Side-chain changes in a minibinder against an oomycete TCTP domain-containing protein

The target is a TCTP domain-containing protein from Oomycota, or possibly one domain of it: MLVWQDVFTEDEVMSDSNKVTPCKDMEGNLVSGMFQVESKTVAKGSDNVDIGCGDAFGGDDEQVDDSVETVNSVIDDTVGFGYIETGFDTKAELKTYLKSYFRKTMKHLKATNASDEDLAQFKTDAQEIVKFLVSMFKELQFYMFKSCDSEAGLAYAYYPDGAVAPIFCYIKWGLKEVKF

The starting design is a minibinder of 66 residues: QSVLDIFLESDSMSPKEMFFALKENFPGTPEEMWEFFKALTEDPKDQKEFYKYHKDYALEVELANQ

The predicted pose of the binder on its target:
Amino acid sequence: MLVWQDVFTEDEVMSDSNKVTPCKDMEGNLVSGMFQVESKTVAKGSDNVDIGCGDAFGGDDEQVDDSVETVNSVIDDTVGFGYIETGFDTKAELKTYLKSYFRKTMKHLKATNASDEDLAQFKTDAQEIVKFLVSMFKELQFYMFKSCDSEAGLAYAYYPDGAVAPIFCYIKWGLKEVKF
Amino acid sequence: QSVLDIFLESDSMSPKEMFFALKENFPGTPEEMWEFFKALTEDPKDQKEFYKYHKDYALEVELANQ
Repeated sequence: MLVWQDVFTEDEVMSDSNKVTPCKDMEGNLVSGMFQVESKTVAKGSDNVDIGCGDAFGGDDEQVDDSVETVNSVIDDTVGFGYIETGFDTKAELKTYLKSYFRKTMKHLKATNASDEDLAQFKTDAQEIVKFLVSMFKELQFYMFKSCDSEAGLAYAYYPDGAVAPIFCYIKWGLKEVKF
Repeated sequence: QSVLDIFLESDSMSPKEMFFALKENFPGTPEEMWEFFKALTEDPKDQKEFYKYHKDYALEVELANQ
């Protein structure tokens, strides 16, 4: 089993059970240096969890009616990875976060002996990543991973046209692959 | 100097300094460079100042391609 972890917190962010692909912007162009994951809306508790326990009616059949609670397949702590929503009030706050994040990531890459070619590719990718994320600021929702560390990596979510569940985007340079 | 280095130092740079640093280092067209600057900067005064230099640069490149 292959899992991607945040390099700063070791939080698990997605796995090979997700469809992990190169990220594309809303025009269909590749965003070099980013991964994306499609998500789904799923029913919470496939085992018919009795949410009505202790009410005036003790029957489970009322819990399986039209009021079934749904969750996101990637965000949810049980079926997903336990993402925690966060945000930025302004583009300037996002830019400040990205500057700090890229400084940390460059330091990490050097400390782990990334090649000159990898460092050059990181710098090229970071240019495209900044353009993509900042230009999409108003379309994005932002998630911290399970540790709730606002200085680590984020998942960046947006809804493609007509979608009921978002696509999640990740900066690949802040992720490591772990085989179990 | 990479475009990432320019981004990291952008808070300490005037729009004029940003223009000349990007002109030297940006690997795309003048239009792509302008879109990149607009993605980074919300301040209309900074956009106006940058555009003052950028319009001349865009014309220069257009003439060189004829």

The site is a helical surface of the target. Its hydrophobic residues are Leu98, Phe102, Met106, Phe122, Ala126, Val130 and Val134. Alongside them lie Gln127, Glu128 and many basic residues: Lys91, Lys95, Lys99, Arg103, Lys123 and Lys131. Lysine and arginine can pair with acids at their tips and meet nonpolar groups along their stems. The starting binder faces this surface mainly with helix 1, with further contacts from helix 3 and the loops.

Nothing here is measured: both the structures and the effects on binding come from a prediction model. Each mutant is built on the best design so far, called the template, and compared with it. All changes are in the binder.

1. Glu42Asp shortens an acidic loop residue that rests against the target's Lys91. Per the model, this change probably boosts affinity for the target, and the mutant becomes the template. Asp42 still lies against Lys91 and now also forms a salt bridge with it. Since the charge is the same, the gain likely comes from better placement of the carboxylate.

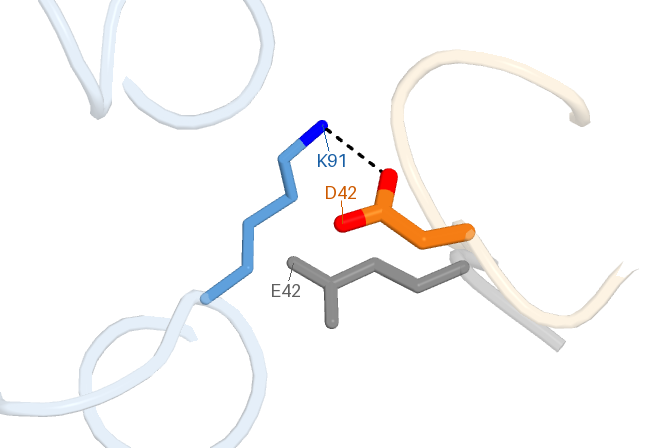
Glu42Asp beside the target's Lys91, with the old side chain in gray, the new one in orange and the target residue in blue. These views use one predicted model apiece and draw its polar contacts as dashes; a bond that most other predictions lack is treated as absent in the text.

2. Ser10Phe + Glu32Lys replaces a helix 1 serine that hydrogen-bonds to the target's Lys99 and reverses a helix 3 charge that has no lasting contact with the target. If the binder takes on this pair, its engagement with the target will likely be severely impaired, so the template stays. The model can no longer place the binder with confidence. Losing the serine hydroxyl may be responsible, as may adding positive charge against a basic site; this mutant cannot separate the two.

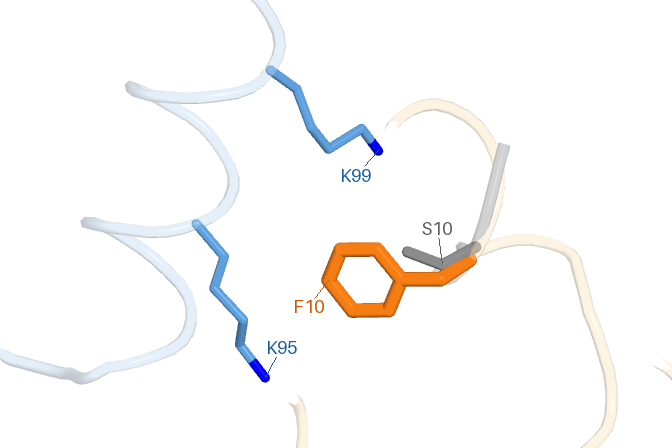
Ser10Phe with the target's Lys95 and Lys99.

3. Ser2Thr + Leu8Phe alters a loop residue lying against the target's Lys123 and a helix 1 residue lying against its Lys99 and Arg103. With the binder modified in this way, predicted affinity falls, and neither change is kept. Thr2 only grazes Lys123. Phe8 retains the leucine's contacts, including a backbone hydrogen bond to Arg103, and also reaches the target's Phe102 and Met106, but the binder's Phe36 loses contact with the target's Lys131. The larger ring may shift the binder, although the threonine could also be at fault. Extra contacts at one position need not improve the whole interface.

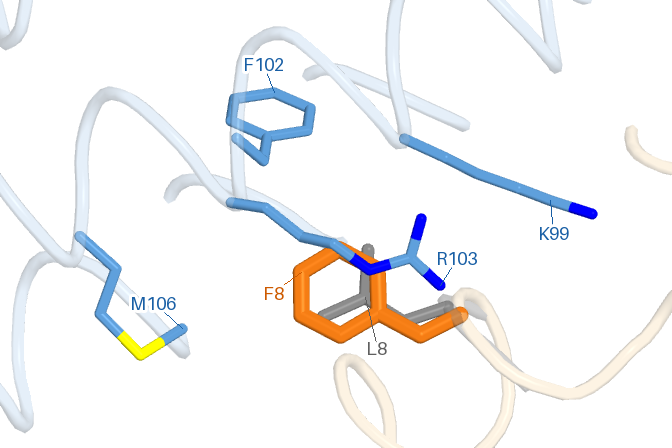
Leu8Phe with the target's Lys99, Phe102, Arg103 and Met106.

4. Ser10Phe, now alone, replaces the serine that hydrogen-bonds to the target's Lys99. In the prediction, this variant looks like a far worse binder than the template, and it is dropped. Again no reliable binding arrangement emerges, so this change is enough to do the damage without Glu32Lys. Phenylalanine cannot make the hydroxyl's hydrogen bond, and it may also be too bulky here.

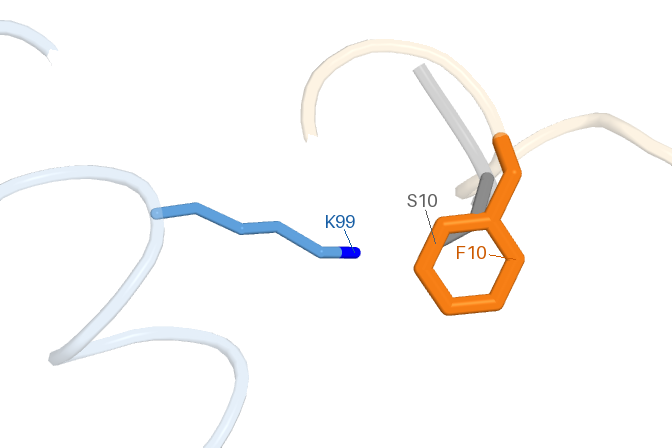
Ser10Phe with the target's Lys99.

5. Leu4Phe + Phe36Leu enlarges one hydrophobic side chain and shrinks another. Leu4, in helix 1, sits among the target's Phe102, Phe122, Lys123 and Ala126, while Phe36, in helix 3, meets its Gln127 and Lys131. After these changes, the computed affinity is much lower, and the template is retained. The binder's position becomes uncertain, leaving no new contacts to interpret. A ring may crowd position 4, or leucine may leave a gap at position 36, but neither effect is isolated.

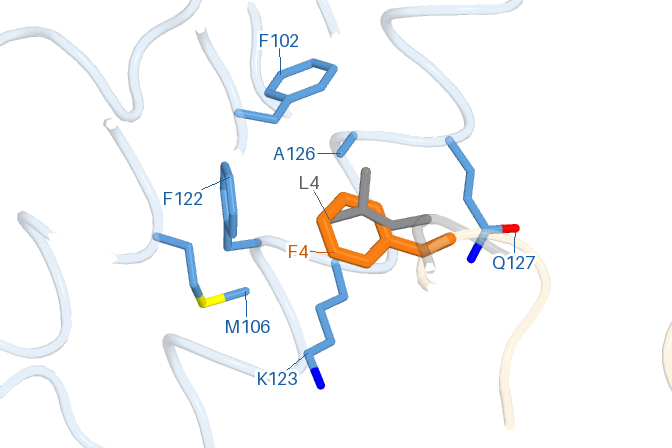
Leu4Phe with the target's Phe102, Met106, Phe122, Lys123, Ala126 and Gln127.

6. Leu59Ala trims a helix 4 residue that makes no consistent contact with the target. Introduce it and what you get is essentially no shift in predicted binding, so the template keeps Leu59. Alanine does not engage the target either, which probably explains why the loss of bulk is tolerated.

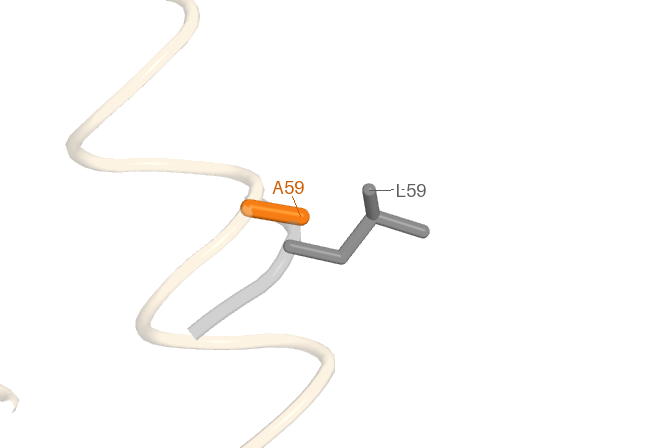
Leu59Ala, with no target residue near enough to be drawn.

7. Thr41Val exchanges a hydroxyl for a methyl group in a loop residue that just brushes the target's Lys95. Per the model, the change probably does little to affinity, and Thr41 stays in the template. Valine makes the same glancing contact. The two side chains have a similar branched shape, and the hydroxyl appears to contribute little.

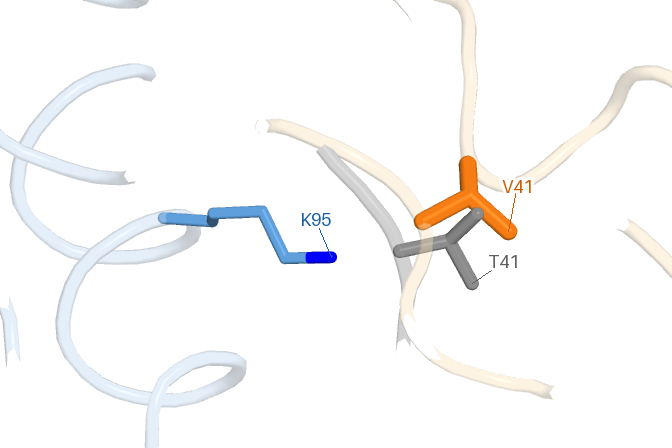
Thr41Val with the target's Lys95.

8. Leu8Glu puts an acid in helix 1, where leucine lies along the target's Lys99 and Arg103 and hydrogen-bonds to the latter through the backbone. If the binder takes on this change, its engagement is expected to be greatly impaired, and the mutant is set aside. Glu8 does form a salt bridge with Arg103, but the leucine's contacts disappear. The binder's Leu4 also parts from the target's Phe122, and its Ser10 no longer bonds to Lys99. A charge pair apparently cannot replace the nonpolar packing that seats helix 1.

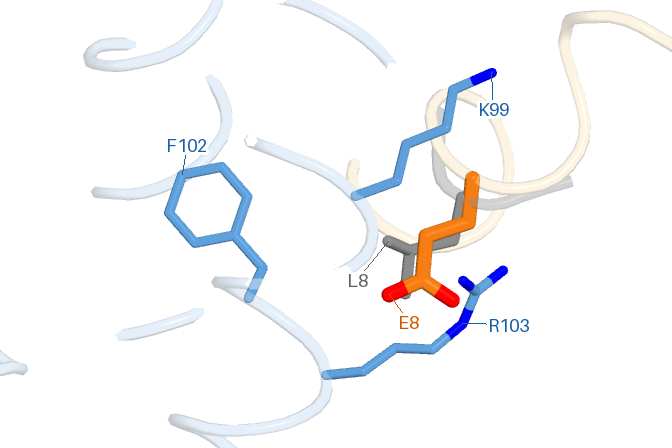
Leu8Glu with the target's Lys99, Phe102 and Arg103.

9. Val3Ala + Pro27Val changes a helix 1 residue and a loop residue, both of which lean on the target's Gln127. Through this pair of changes the binder's modelled affinity rises, and both enter the template. Ala3 still touches Gln127, while Val27 makes a backbone hydrogen bond to it. In helix 3, Phe36 gains contact with the target's Val130, and Ala39 with its Val134. Replacing proline frees a backbone NH, and a smaller residue at position 3 may allow a closer approach, but the credit belongs to the pair.

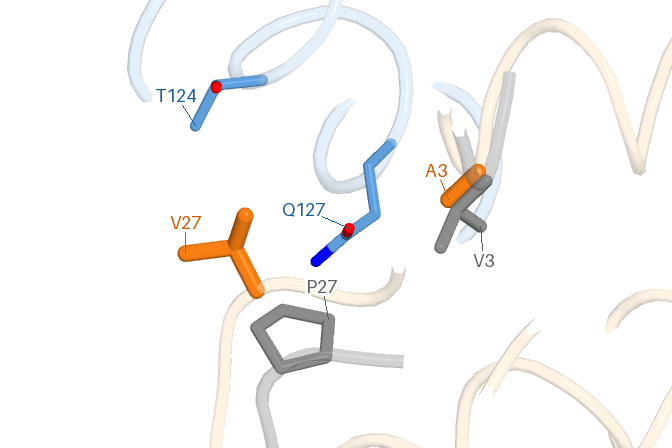
Val3Ala + Pro27Val with the target's Thr124 and Gln127.

10. Phe7Leu removes a helix 1 ring that nestles against the target's Lys95, Leu98, Lys99 and Val130. In the model, this variant looks like a much weaker binder than the template, so Phe7 stays. Leu7 reaches only Lys99, and the binder's Asp42 loses its salt bridge to the target's Lys91. Leucine is hydrophobic but seems too small to span this patch.

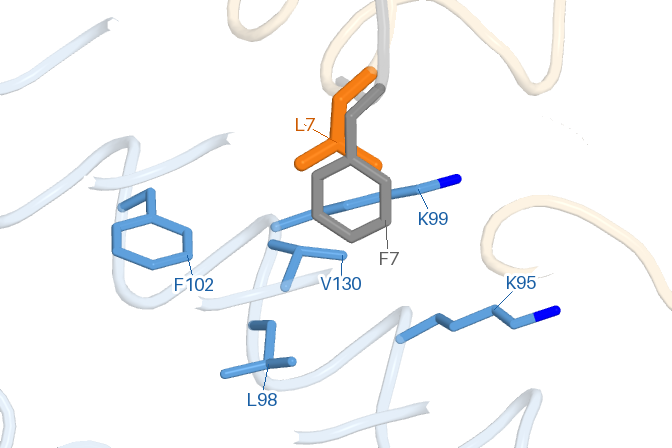
Phe7Leu with the target's Lys95, Leu98, Lys99, Phe102 and Val130.

11. Val27Ala shrinks the loop residue that makes a backbone hydrogen bond to the target's Gln127. After this change, the predicted affinity is lower, and valine is kept. Ala27 makes the same bond, so the contacts do not explain the loss. One possibility is that the branched valine helps hold the loop in shape.

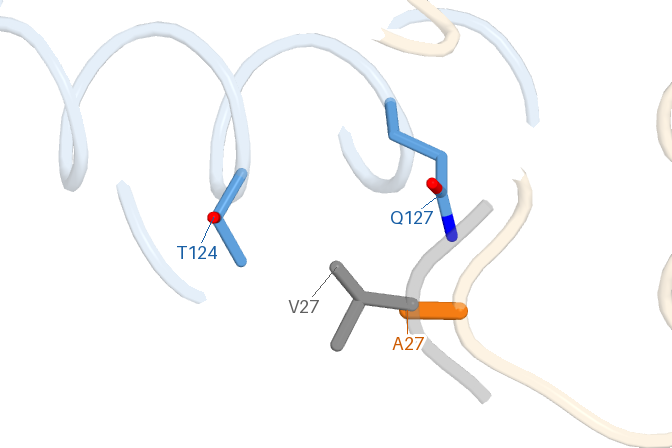
Val27Ala with the target's Thr124 and Gln127.

12. Leu4Ser places a small polar side chain where leucine contacts the target's Phe102, Phe122, Lys123 and Ala126. Introduce it and what you get is a steep decline in predicted binding, so the template stands. The model finds no dependable placement for the binder. Leucine probably anchors helix 1 in this largely nonpolar pocket, which serine would fill poorly.

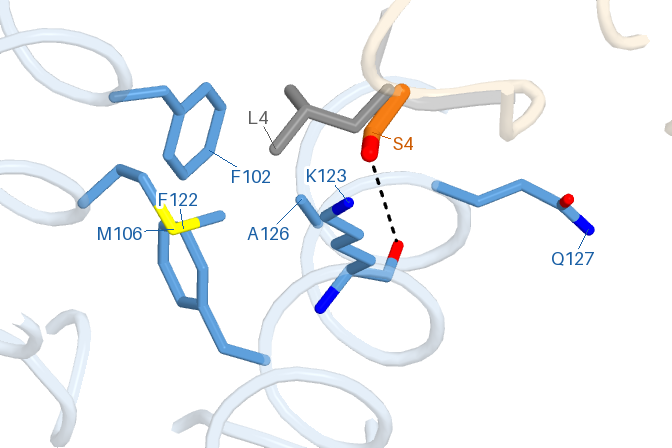
Leu4Ser with the target's Phe102, Met106, Phe122, Lys123, Ala126 and Gln127.

13. Phe26Leu replaces an aromatic loop residue that rests on the target's Gln127. Per the model, it probably lowers affinity a great deal, and it is not carried forward. Leu26 also rests on Gln127, so the contacts offer no explanation. The ring may provide a broader surface or support the binder's own fold.

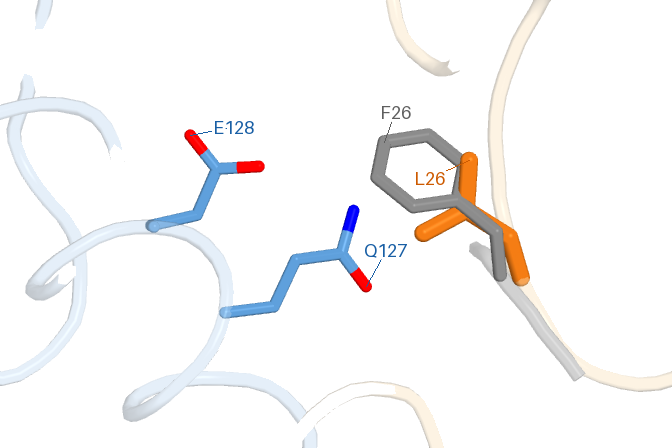
Phe26Leu with the target's Gln127 and Glu128.

14. Phe7Met substitutes a flexible chain for the ring that meets the target's Lys95, Leu98, Lys99 and Val130. If the binder takes on this change, its modelled engagement is sharply impaired, and the template keeps Phe7. Met7 holds on to Leu98, Lys99 and Val130 but misses Lys95, and the bridge from the binder's Asp42 to the target's Lys91 is lost again. Together with Phe7Leu, this suggests that the ring's size and flat shape matter beyond its hydrophobicity.

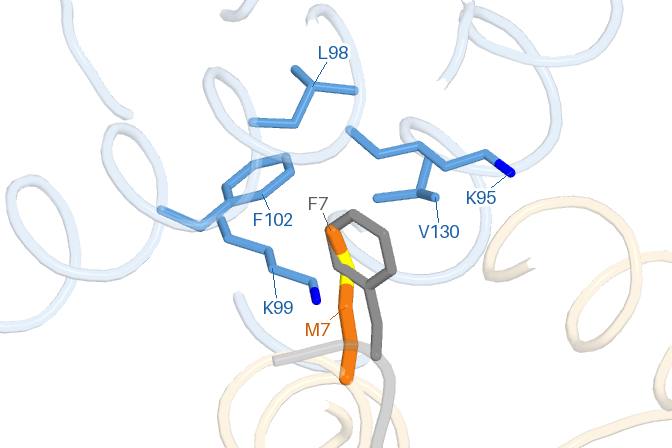
Phe7Met with the target's Lys95, Leu98, Lys99, Phe102 and Val130.

15. Thr41Val returns on a template that now carries Ala3 and Val27, where the threonine still only skims the target's Lys95. With the binder so modified, its predicted affinity rises, and the mutant becomes the template. Val41 hardly touches Lys95 either, but its neighbor Asp42 gains a salt bridge to that lysine. Valine may adjust the loop in a way that helps only after Val3Ala + Pro27Val, which would explain why the same change is neutral in mutant 7.

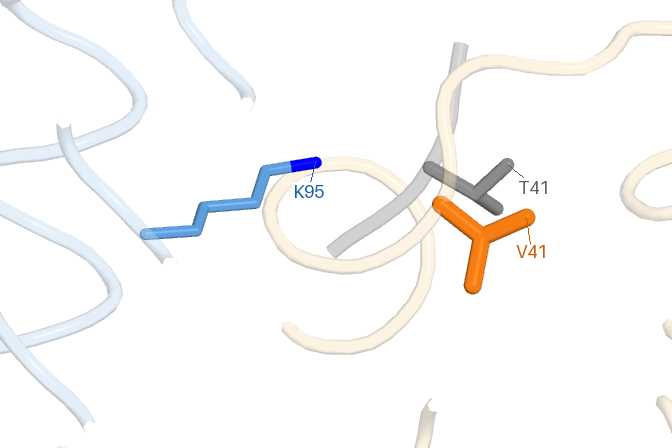
Thr41Val beside the target's Lys95.

The best design overall carries Val3Ala + Pro27Val + Thr41Val + Glu42Asp. Its interface is modelled with confidence, and it is predicted to bind far better than the starting design.

Its sequence is: QSALDIFLESDSMSPKEMFFALKENFVGTPEEMWEFFKALVDDPKDQKEFYKYHKDYALEVELANQ

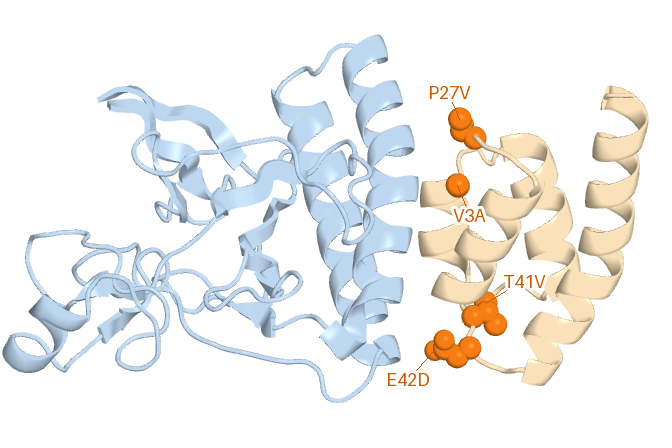
The final complex, with the target in pale blue, the binder in pale orange and the side chains that differ from the start as orange spheres.

Against this target, the predictions favor a closely fitted hydrophobic face on the binder's helix 1: leucine at position 4 by the target's Phe102 and Phe122, phenylalanine at position 7 over its Leu98 and Val130, and leucine at position 8 along its Lys99 and Arg103. Beside that face, they favor a small hydrogen-bonding serine at position 10. The binder's Asp11 also pairs with the target's Lys99, though no mutant tests it.

In the binder's loops, the predictions favor Phe26 and Val27 against the target's Gln127, with Ala3 of helix 1 alongside. They also favor a short acid at position 42, next to Val41, to pair with the target's Lys91 and Lys95. In helix 3, Phe36 and Ala39 cover the target's Val130 and Val134, although their individual contributions are unknown.

The predictions disfavor replacing the rings at positions 7 and 26 with the nonaromatic side chains tried, putting serine at position 4, shrinking position 27 to alanine, or placing a bulky ring at position 10. Although the site is rich in positive charge, they also disfavor giving up the nonpolar packing at position 8 for a salt bridge.